The target was an oxidoreductase probably involved in sulfite reduction, or possibly one domain of it, with this sequence: MPEVITKDGAIKQDSWVVVSRPEDGESLNMPEQPALIPADLWLAGKEHFEGRDDIGVWFDSHDEPEILEGLVNELPLIAVNFPKFADGRGYSIARLLRERFGYENELRAIGDVLLDQLQFMKRCGFDSYALREDKDASKAARALNFFSQGYQAATDTDVPLFRRRAS

The binder was a 119-residue nanobody, numbered here sequentially rather than by antibody convention, which started as: QWQLVESGGGLVQAGGSLRLSCTASGFTVSLYPMGWYRQTAGNEREWVAFIAPSPVPFYADSVKGRFTISRDNAKNTVYLQMNSLKPEDTAVYYCAAGTVIRGIITKYWGQGTPVTVSS

Folding the sequences together gives this model.
Amino acid sequence: MPEVITKDGAIKQDSWVVVSRPEDGESLNMPEQPALIPADLWLAGKEHFEGRDDIGVWFDSHDEPEILEGLVNELPLIAVNFPKFADGRGYSIARLLRERFGYENELRAIGDVLLDQLQFMKRCGFDSYALREDKDASKAARALNFFSQGYQAATDTDVPLFRRRAS
Amino acid sequence: QWQLVESGGGLVQAGGSLRLSCTASGFTVSLYPMGWYRQTAGNEREWVAFIAPSPVPFYADSVKGRFTISRDNAKNTVYLQMNSLKPEDTAVYYCAAGTVIRGIITKYWGQGTPVTVSS
Repeated sequence: MPEVITKDGAIKQDSWVVVSRPEDGESLNMPEQPALIPADLWLAGKEHFEGRDDIGVWFDSHDEPEILEGLVNELPLIAVNFPKFADGRGYSIARLLRERFGYENELRAIGDVLLDQLQFMKRCGFDSYALREDKDASKAARALNFFSQGYQAATDTDVPLFRRRAS
Repeated sequence: QWQLVESGGGLVQAGGSLRLSCTASGFTVSLYPMGWYRQTAGNEREWVAFIAPSPVPFYADSVKGRFTISRDNAKNTVYLQMNSLKPEDTAVYYCAAGTVIRGIITKYWGQGTPVTVSS
């Protein structure tokens, strides 16, 4: 139930789960929920997924989207991982998917995604954005501090980041 | 011409093991998804396992933990190690190579190797 920001600025929740690439020798385990799997593994096993309309793929920043040429529009969702917000390779992947391969369905940025980058991501063809969280630590910290930080921290977190780095 | 030749089938008692081999000619096995299917009389072929070019294996639920697919690139051969065999595993086992080109799936099949698991 991760929160996703749409290109219109709304917040939605969906049930898409990002499935990590298996360790060497490990098999891919498919969840029952809608799943984003590594693109090359979808390609290798696609005939086994055709009974589900809730399988999408993700590309890491070093992946080559050309492997899906001619196939992109079979996918209801393609995600691109940004391992760091400054990593520009994900934008190149998005442009190839939209401009060269003609992808028409939802394109999502995942990983290290910051709010101030969303307009540029939108111009590159992204339709939705999932902010990168530290794994469970960020979620746990938010849950534990929900009332005190969500409400009171809004006044504390109005301090711009550059003022905090002055020390 | 692409060819797949299976071997290693036979008769084995329940609880036993067999290793099936699939040697390919005319193409390099590491460049394509390779898999195993099985078929009992009167039924459609059932997928058992496949191995992606990036050698991630994938298994049907009925064989997870008992079967292992692997690939030897130097021998251009794919293996299916079958352990803890059950009478329900009795079938003709087929090796398959898949290609996907611009959304078109083409599979190439071997002739099959029979496996019988006696109780």

The site comprised the target's helical stretch from Asp40 to Phe49 and two loops, Arg21 to Leu28 and Glu69 to Leu71, a surface mixing acidic and hydrophobic side chains. All structures and outcomes were computed, not measured. Each trial placed replacements in the best nanobody so far, the parent, and was judged against it.

Trial 1 made Arg102→Asn in CDR3, where the arginine formed a salt bridge with target Glu69. Predicted affinity decreased. The variant could not be placed reliably on the target, but losing the charge pair was a plausible cause.

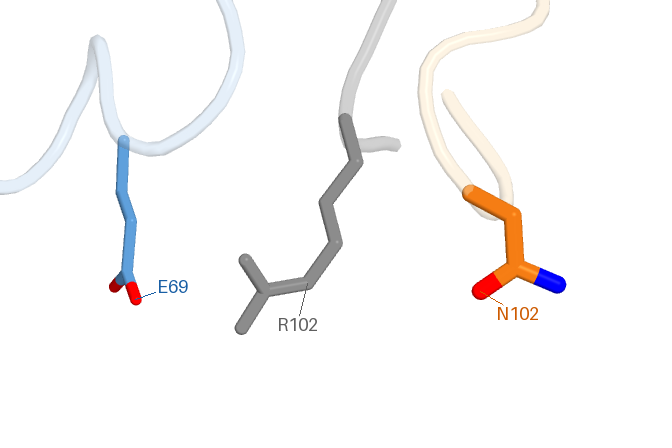
Arg102→Asn overlaid on the parent's pose near target Glu69, with the old side chain gray, the new one orange and the target blue. Here and below, any dashes link polar atoms that lie close in one sampled model; the text follows the consensus of the predictions, so the two can differ.

Trial 2, Pro33→Phe/Val100→Phe, changed a CDR1 residue resting on target Ala44 and a CDR3 residue against target Leu43. The modelled interaction was severely undermined. No dependable binding mode emerged; perhaps one or both rings were too bulky to lie against the helix.

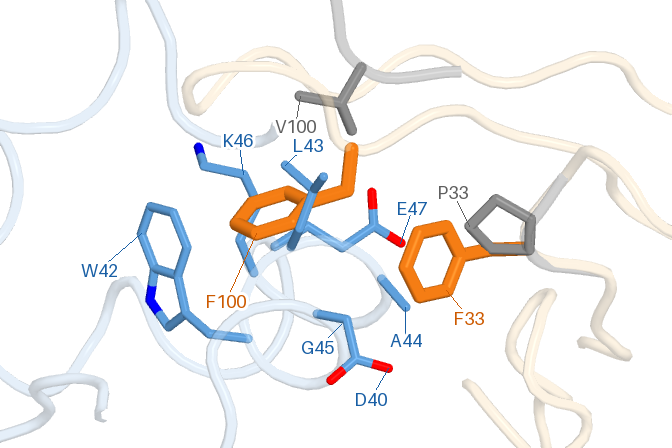
Pro33→Phe/Val100→Phe overlaid on the parent's pose, around target Leu43 and Ala44.

Trial 3 made Pro57→Leu in CDR2, where the proline lay against target Glu26 and Ser27. Predicted affinity was raised, and this became the parent. Leu57 kept those contacts, reached target Gly25 and made backbone hydrogen bonds with Glu26 and Leu28, while binder Pro55 engaged target Asp24 and Gly25. Unlike proline, leucine has a backbone NH, which probably helped the two loops pair.

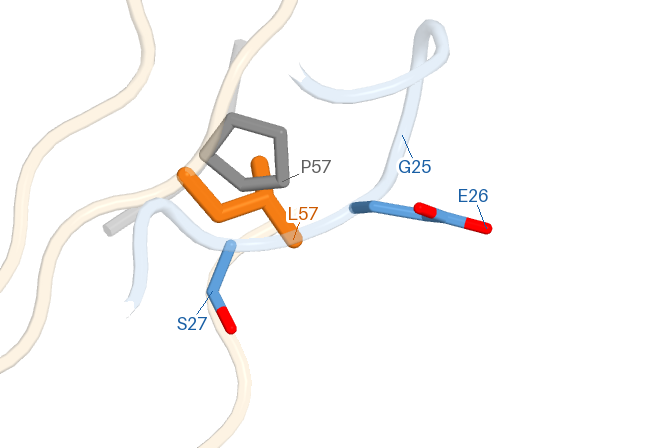
Pro57→Leu beside target Gly25, Glu26 and Ser27.

Trial 4 combined Ser54→Tyr/Pro55→Asn/Val100→Ile/Lys107→Glu. Ser54 grazed target Arg21, Asp24 and Leu41, Pro55 met Asp24 and Gly25, Val100 touched Leu43, and Lys107 paired with Glu47. On this prediction, binding would be far weaker. The variant's placement was uncertain. Reversing a charge beside target Glu47 was a likely culprit, though it was not isolated.

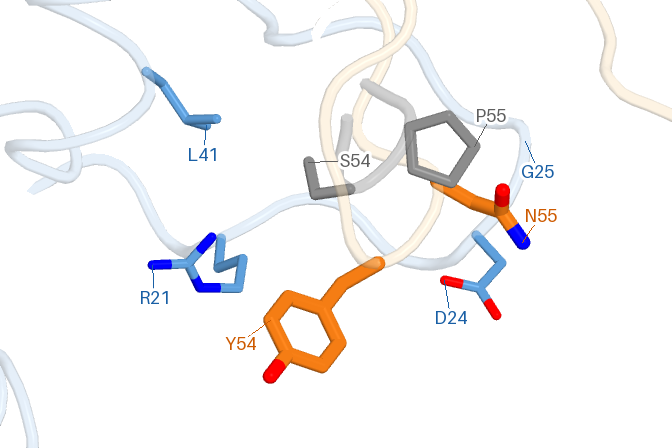
Ser54→Tyr/Pro55→Asn with target Arg21, Asp24, Gly25 and Leu41.

Trial 5 was Leu31→Ile/Ala52→Thr/Pro55→Gly/Thr106→Gln. Leu31 and Thr106 had no persistent partners, Ala52 brushed target Leu41 and Ala44, and Pro55 met Asp24 and Gly25. Computed binding was essentially unchanged, so the parent stayed. Thr52 settled against target Leu41 and Gly55 kept the backbone bond to Gly25, but packing on target Asp24 and Ser27 was lost. Gains and losses may have cancelled.

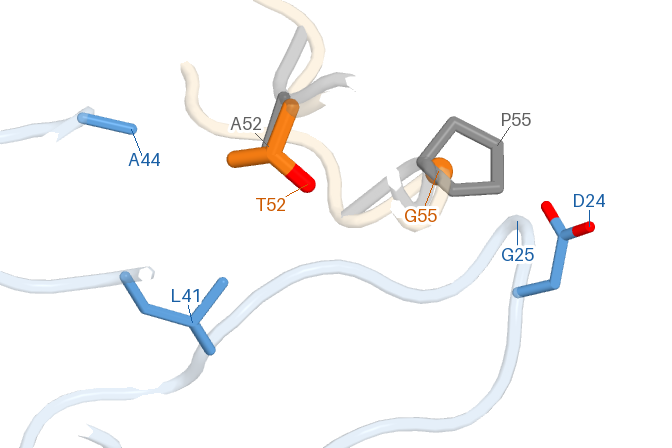
Ala52→Thr/Pro55→Gly with target Asp24, Gly25, Leu41 and Ala44.

Trial 6, Ser54→Thr/Val56→Thr, altered the lightly engaged serine and a valine nestled among target Pro22, Leu28 and Leu41. The variant was predicted to bind much less strongly than the parent. There was no trustworthy pose to inspect, but a hydroxyl in the valine's hydrophobic niche was probably costly.

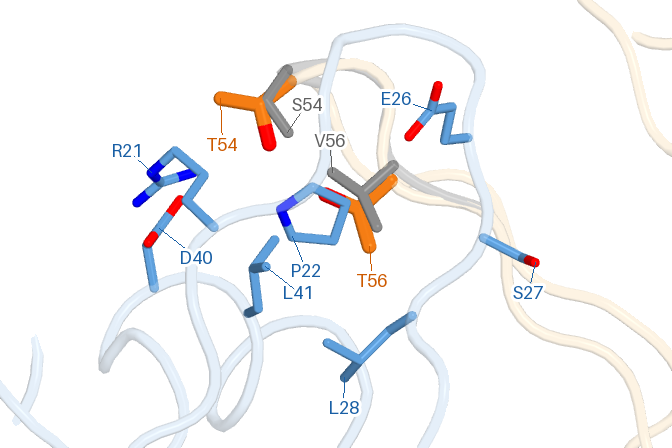
Ser54→Thr/Val56→Thr overlaid on the parent's pose, near target Arg21, Pro22, Leu28 and Leu41.

Trial 7 made Phe50→Ala/Ser54→Asp/Phe58→Tyr/Tyr59→Met. Besides the serine's glancing contacts, Phe50 covered target Ala44, Gly45 and His48, Phe58 lay against Leu28, Leu41 and Phe49, and Tyr59 touched Ser27. Expected affinity fell. Tyr58 hydrogen-bonded to the backbone of target Leu41, and Asp54 paired with target Arg21 but sat near the like-charged Asp40. Ala50 and Met59 scarcely reached the target, and binder Leu57 lost its hold on Gly25 and Glu26. The lost packing may have outweighed the new polar bonds.

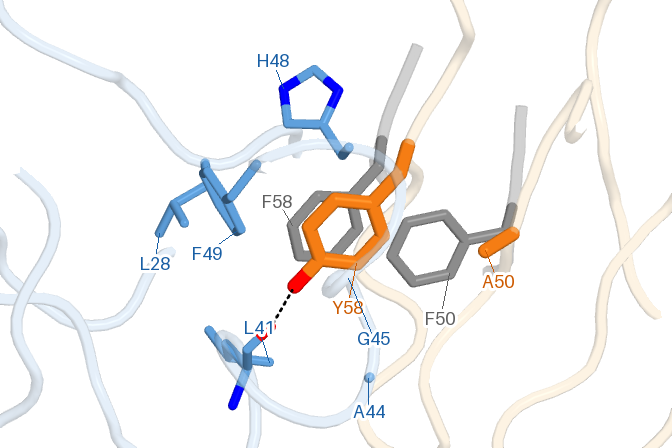
Phe50→Ala/Phe58→Tyr with target Leu41, Ala44, His48 and Phe49.

Trial 8 made Phe58→Asn alone, removing the ring from target Leu28, Leu41 and Phe49. The predicted interaction was badly undermined, and no convincing complex formed. A small polar amide presumably could not cover this hydrophobic patch between loop and helix.

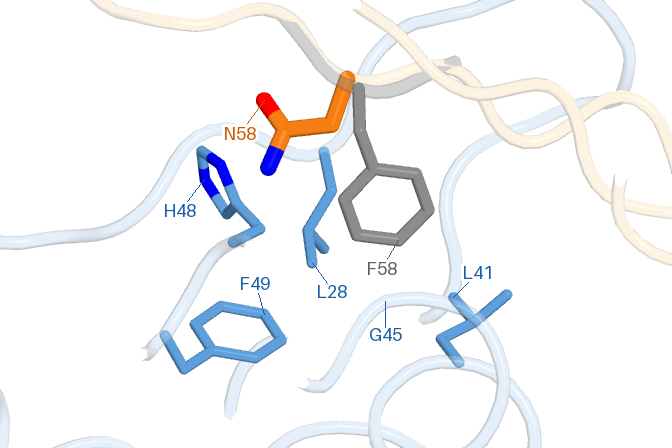
Phe58→Asn overlaid on the parent's pose, among target Leu28, Leu41 and Phe49.

Trial 9, Pro55→Asp, changed the residue against target Asp24 and Gly25. Relative to the parent, computed affinity was lowered. The backbone bond to Gly25 survived, but the Asp24 contact went, as did a bond from binder Gly103 to target Glu69. Repulsion between the two aspartates was a reasonable explanation.

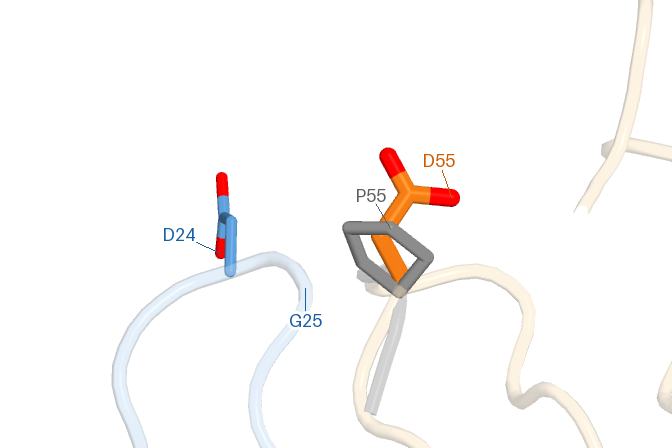
Pro55→Asp beside target Asp24 and Gly25.

Trial 10 made Gly103→Ile in CDR3, where the glycine shared a backbone hydrogen bond with target Glu69. The prediction was for weaker binding. Ile103 held no lasting contact, suggesting that the bond depended on glycine's small size or flexibility.

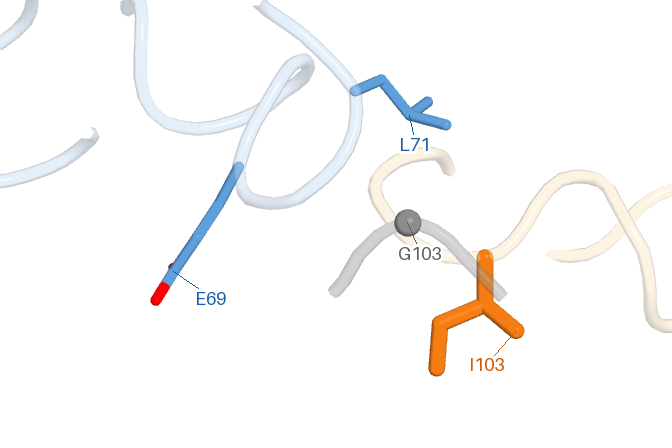
Gly103→Ile with target Glu69 and Leu71.

Trial 11, Pro33→Thr, changed the CDR1 contact with target Ala44. It was a predicted improvement and was carried forward. Thr33 still touched Ala44, while binder Phe50 shifted from target Gly45 to Glu47 and binder Phe58 picked up Gly45. The rings may have seated better, though the contacts gave no clear explanation.

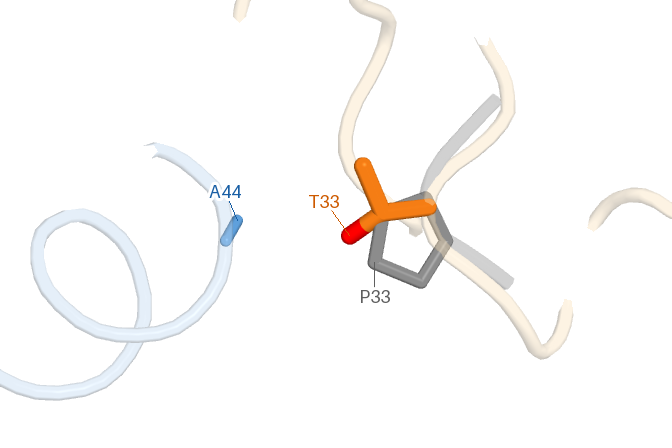
Pro33→Thr against target Ala44.

Trial 12 made Pro55→Asn/Val56→Ile, where the proline met target Asp24 and Gly25 and the valine met Pro22, Leu28 and Leu41. The variant was modelled as binding more strongly and became the parent. Asn55 added a hydrogen bond to target Asp24, while Ile56 kept Pro22 and Leu41 but not Leu28. A neutral donor plausibly suited that acidic neighbour, although neither replacement was tested alone.

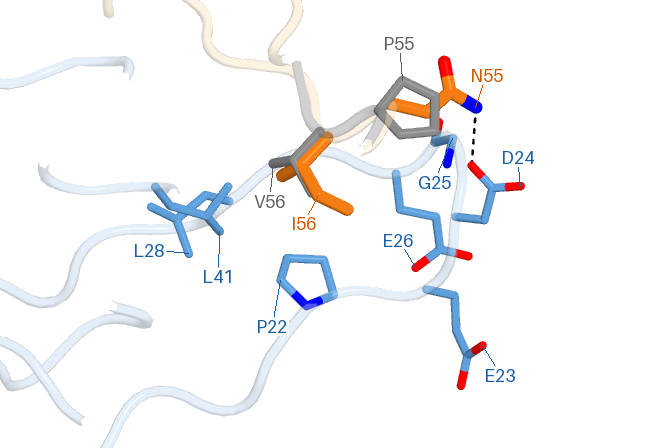
Pro55→Asn/Val56→Ile with target Pro22, Asp24, Gly25 and Leu41.

Trial 13, Thr33→Met/Ile105→Asn, altered residues lying on target Ala44 and Lys46, respectively. Predicted affinity decreased. Met33 still touched Ala44, but Asn105 left Lys46 and only skimmed target Glu47. Lost nonpolar contact at position 105 may have mattered, as may the bulk of methionine.

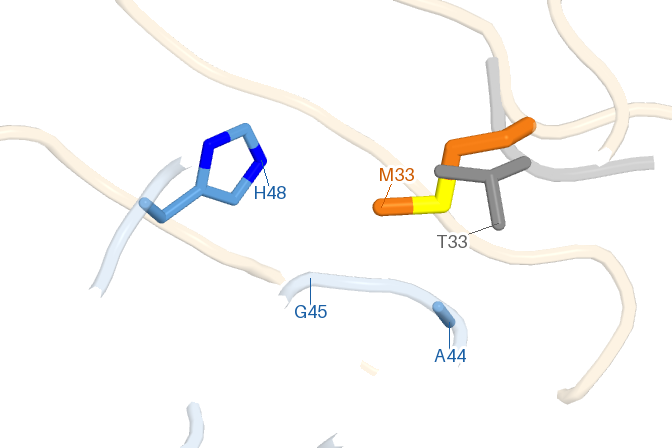
Thr33→Met with target Ala44, Gly45 and His48.

Trial 14 made Gly98→Lys at a CDR3 position with no consistent target contact. The computed interaction was reinforced, and the lysine was kept. It lay along target Glu47, formed a salt bridge with it and hydrogen-bonded to the Ala44 backbone. Its length and charge apparently reached partners that glycine could not.

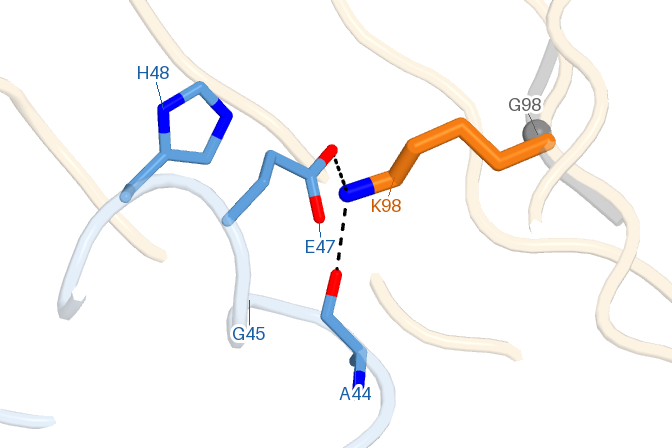
Gly98→Lys with target Ala44, Gly45, Glu47 and His48.

Trial 15 repeated Gly103→Ile in this newer parent, whose glycine still bonded to the backbone of target Glu69. Predicted affinity was lowered. This time Ile103 packed against target Gly70 and Leu71, but the backbone bond was again missing, and the packing seemingly did not repay it.

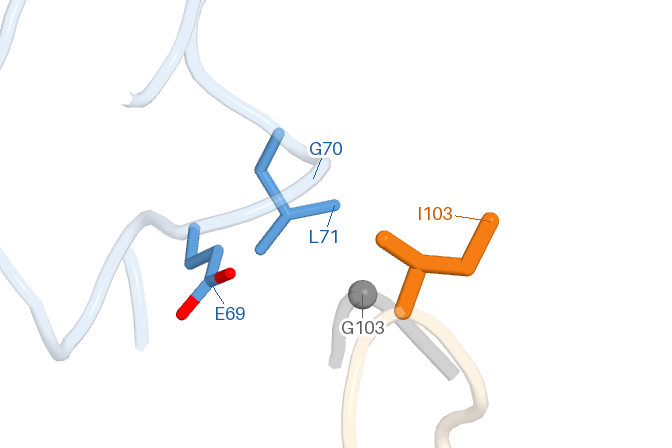
Gly103→Ile with target Glu69, Gly70 and Leu71.

Trial 16 was Asn55→Tyr/Phe58→Leu. The asparagine bonded to target Asp24 and Gly25, and the phenylalanine rested on Leu28 and Leu41. On this prediction, binding would be much weaker. Tyr55 held target Gly25 but lost Asp24, and Leu58 touched target Leu28 and Phe49 but lost Leu41. Either the missing hydrogen bond or the smaller hydrophobic side chain could have been responsible.

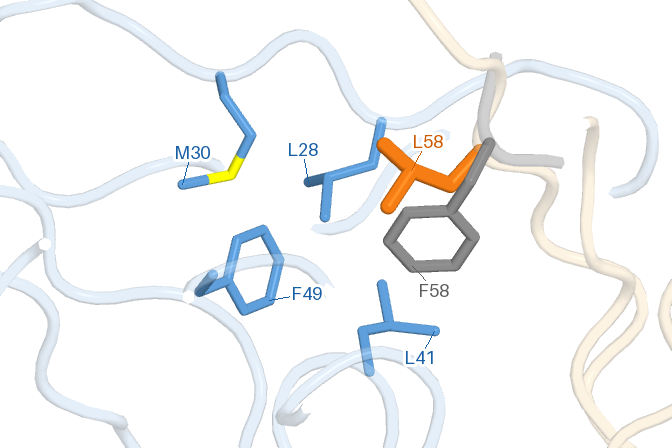
Phe58→Leu among target Leu28, Met30, Leu41 and Phe49.

Trial 17 combined Ile56→Val/Leu57→Pro/Ile101→Asp/Ile105→Phe. Ile56 touched target Pro22 and Leu41, Leu57 ran along Gly25 to Leu28, Ile101 had no stable partner, and Ile105 lay on Lys46. Predicted binding improved, and all four were kept. Val56 held the same partners and Asp101 had none. Pro57 traded two backbone bonds for one to target Ser27, while Phe105 spread across target Leu43, Lys46 and Leu71. That broader packing may have offset the return of proline, disfavored in trial 3, but no replacement was isolated here.

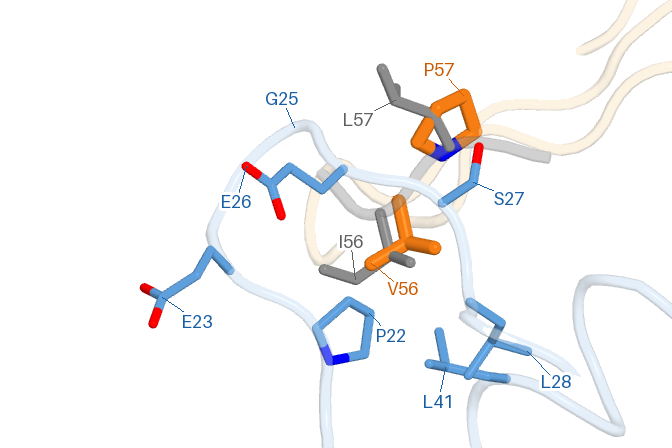
Ile56→Val/Leu57→Pro with target Pro22, Gly25, Glu26, Ser27 and Leu41.

That variant was the best overall, with a confidently modelled interface and predicted binding far better than the start's. Its net replacements were Pro33→Thr/Pro55→Asn/Gly98→Lys/Ile101→Asp/Ile105→Phe, giving: QWQLVESGGGLVQAGGSLRLSCTASGFTVSLYTMGWYRQTAGNEREWVAFIAPSNVPFYADSVKGRFTISRDNAKNTVYLQMNSLKPEDTAVYYCAAKTVDRGIFTKYWGQGTPVTVSS

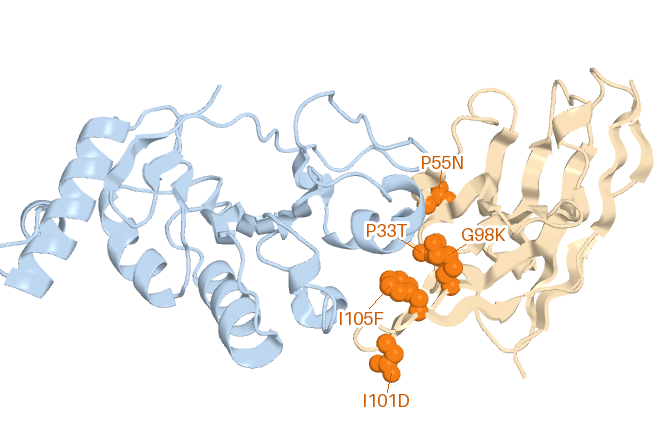
The final complex, with the target pale blue, the binder pale orange and side chains that differ from the start as orange spheres.

The predictions favored a binder that covered the target's helix and held both flanking loops. The hydrophobic contacts came from Phe58 on the target's Leu28, Leu41 and Phe49 patch, valine or isoleucine at 56 beside it, and Val100 and a large nonpolar residue at 105 over target Leu43. Binder Lys98, Lys107, Tyr37, Trp47 and Phe50 surrounded target Glu47, and threonine was preferred to proline at 33. At the edges, the favored designs set Asn55 against target Asp24, and Arg102 and Gly103 against target Glu69. Leucine beat proline at 57 when compared alone, although the best design carried proline.

The predictions argued against a small polar residue at binder position 58, an acid at 55, bulk at 103 and giving up Arg102. Less certainly, because they came only in combinations, they also disfavored polar residues at 56 or 105, large ones at 33 or 100, removing the ring at 50, and reversing the charge at 107.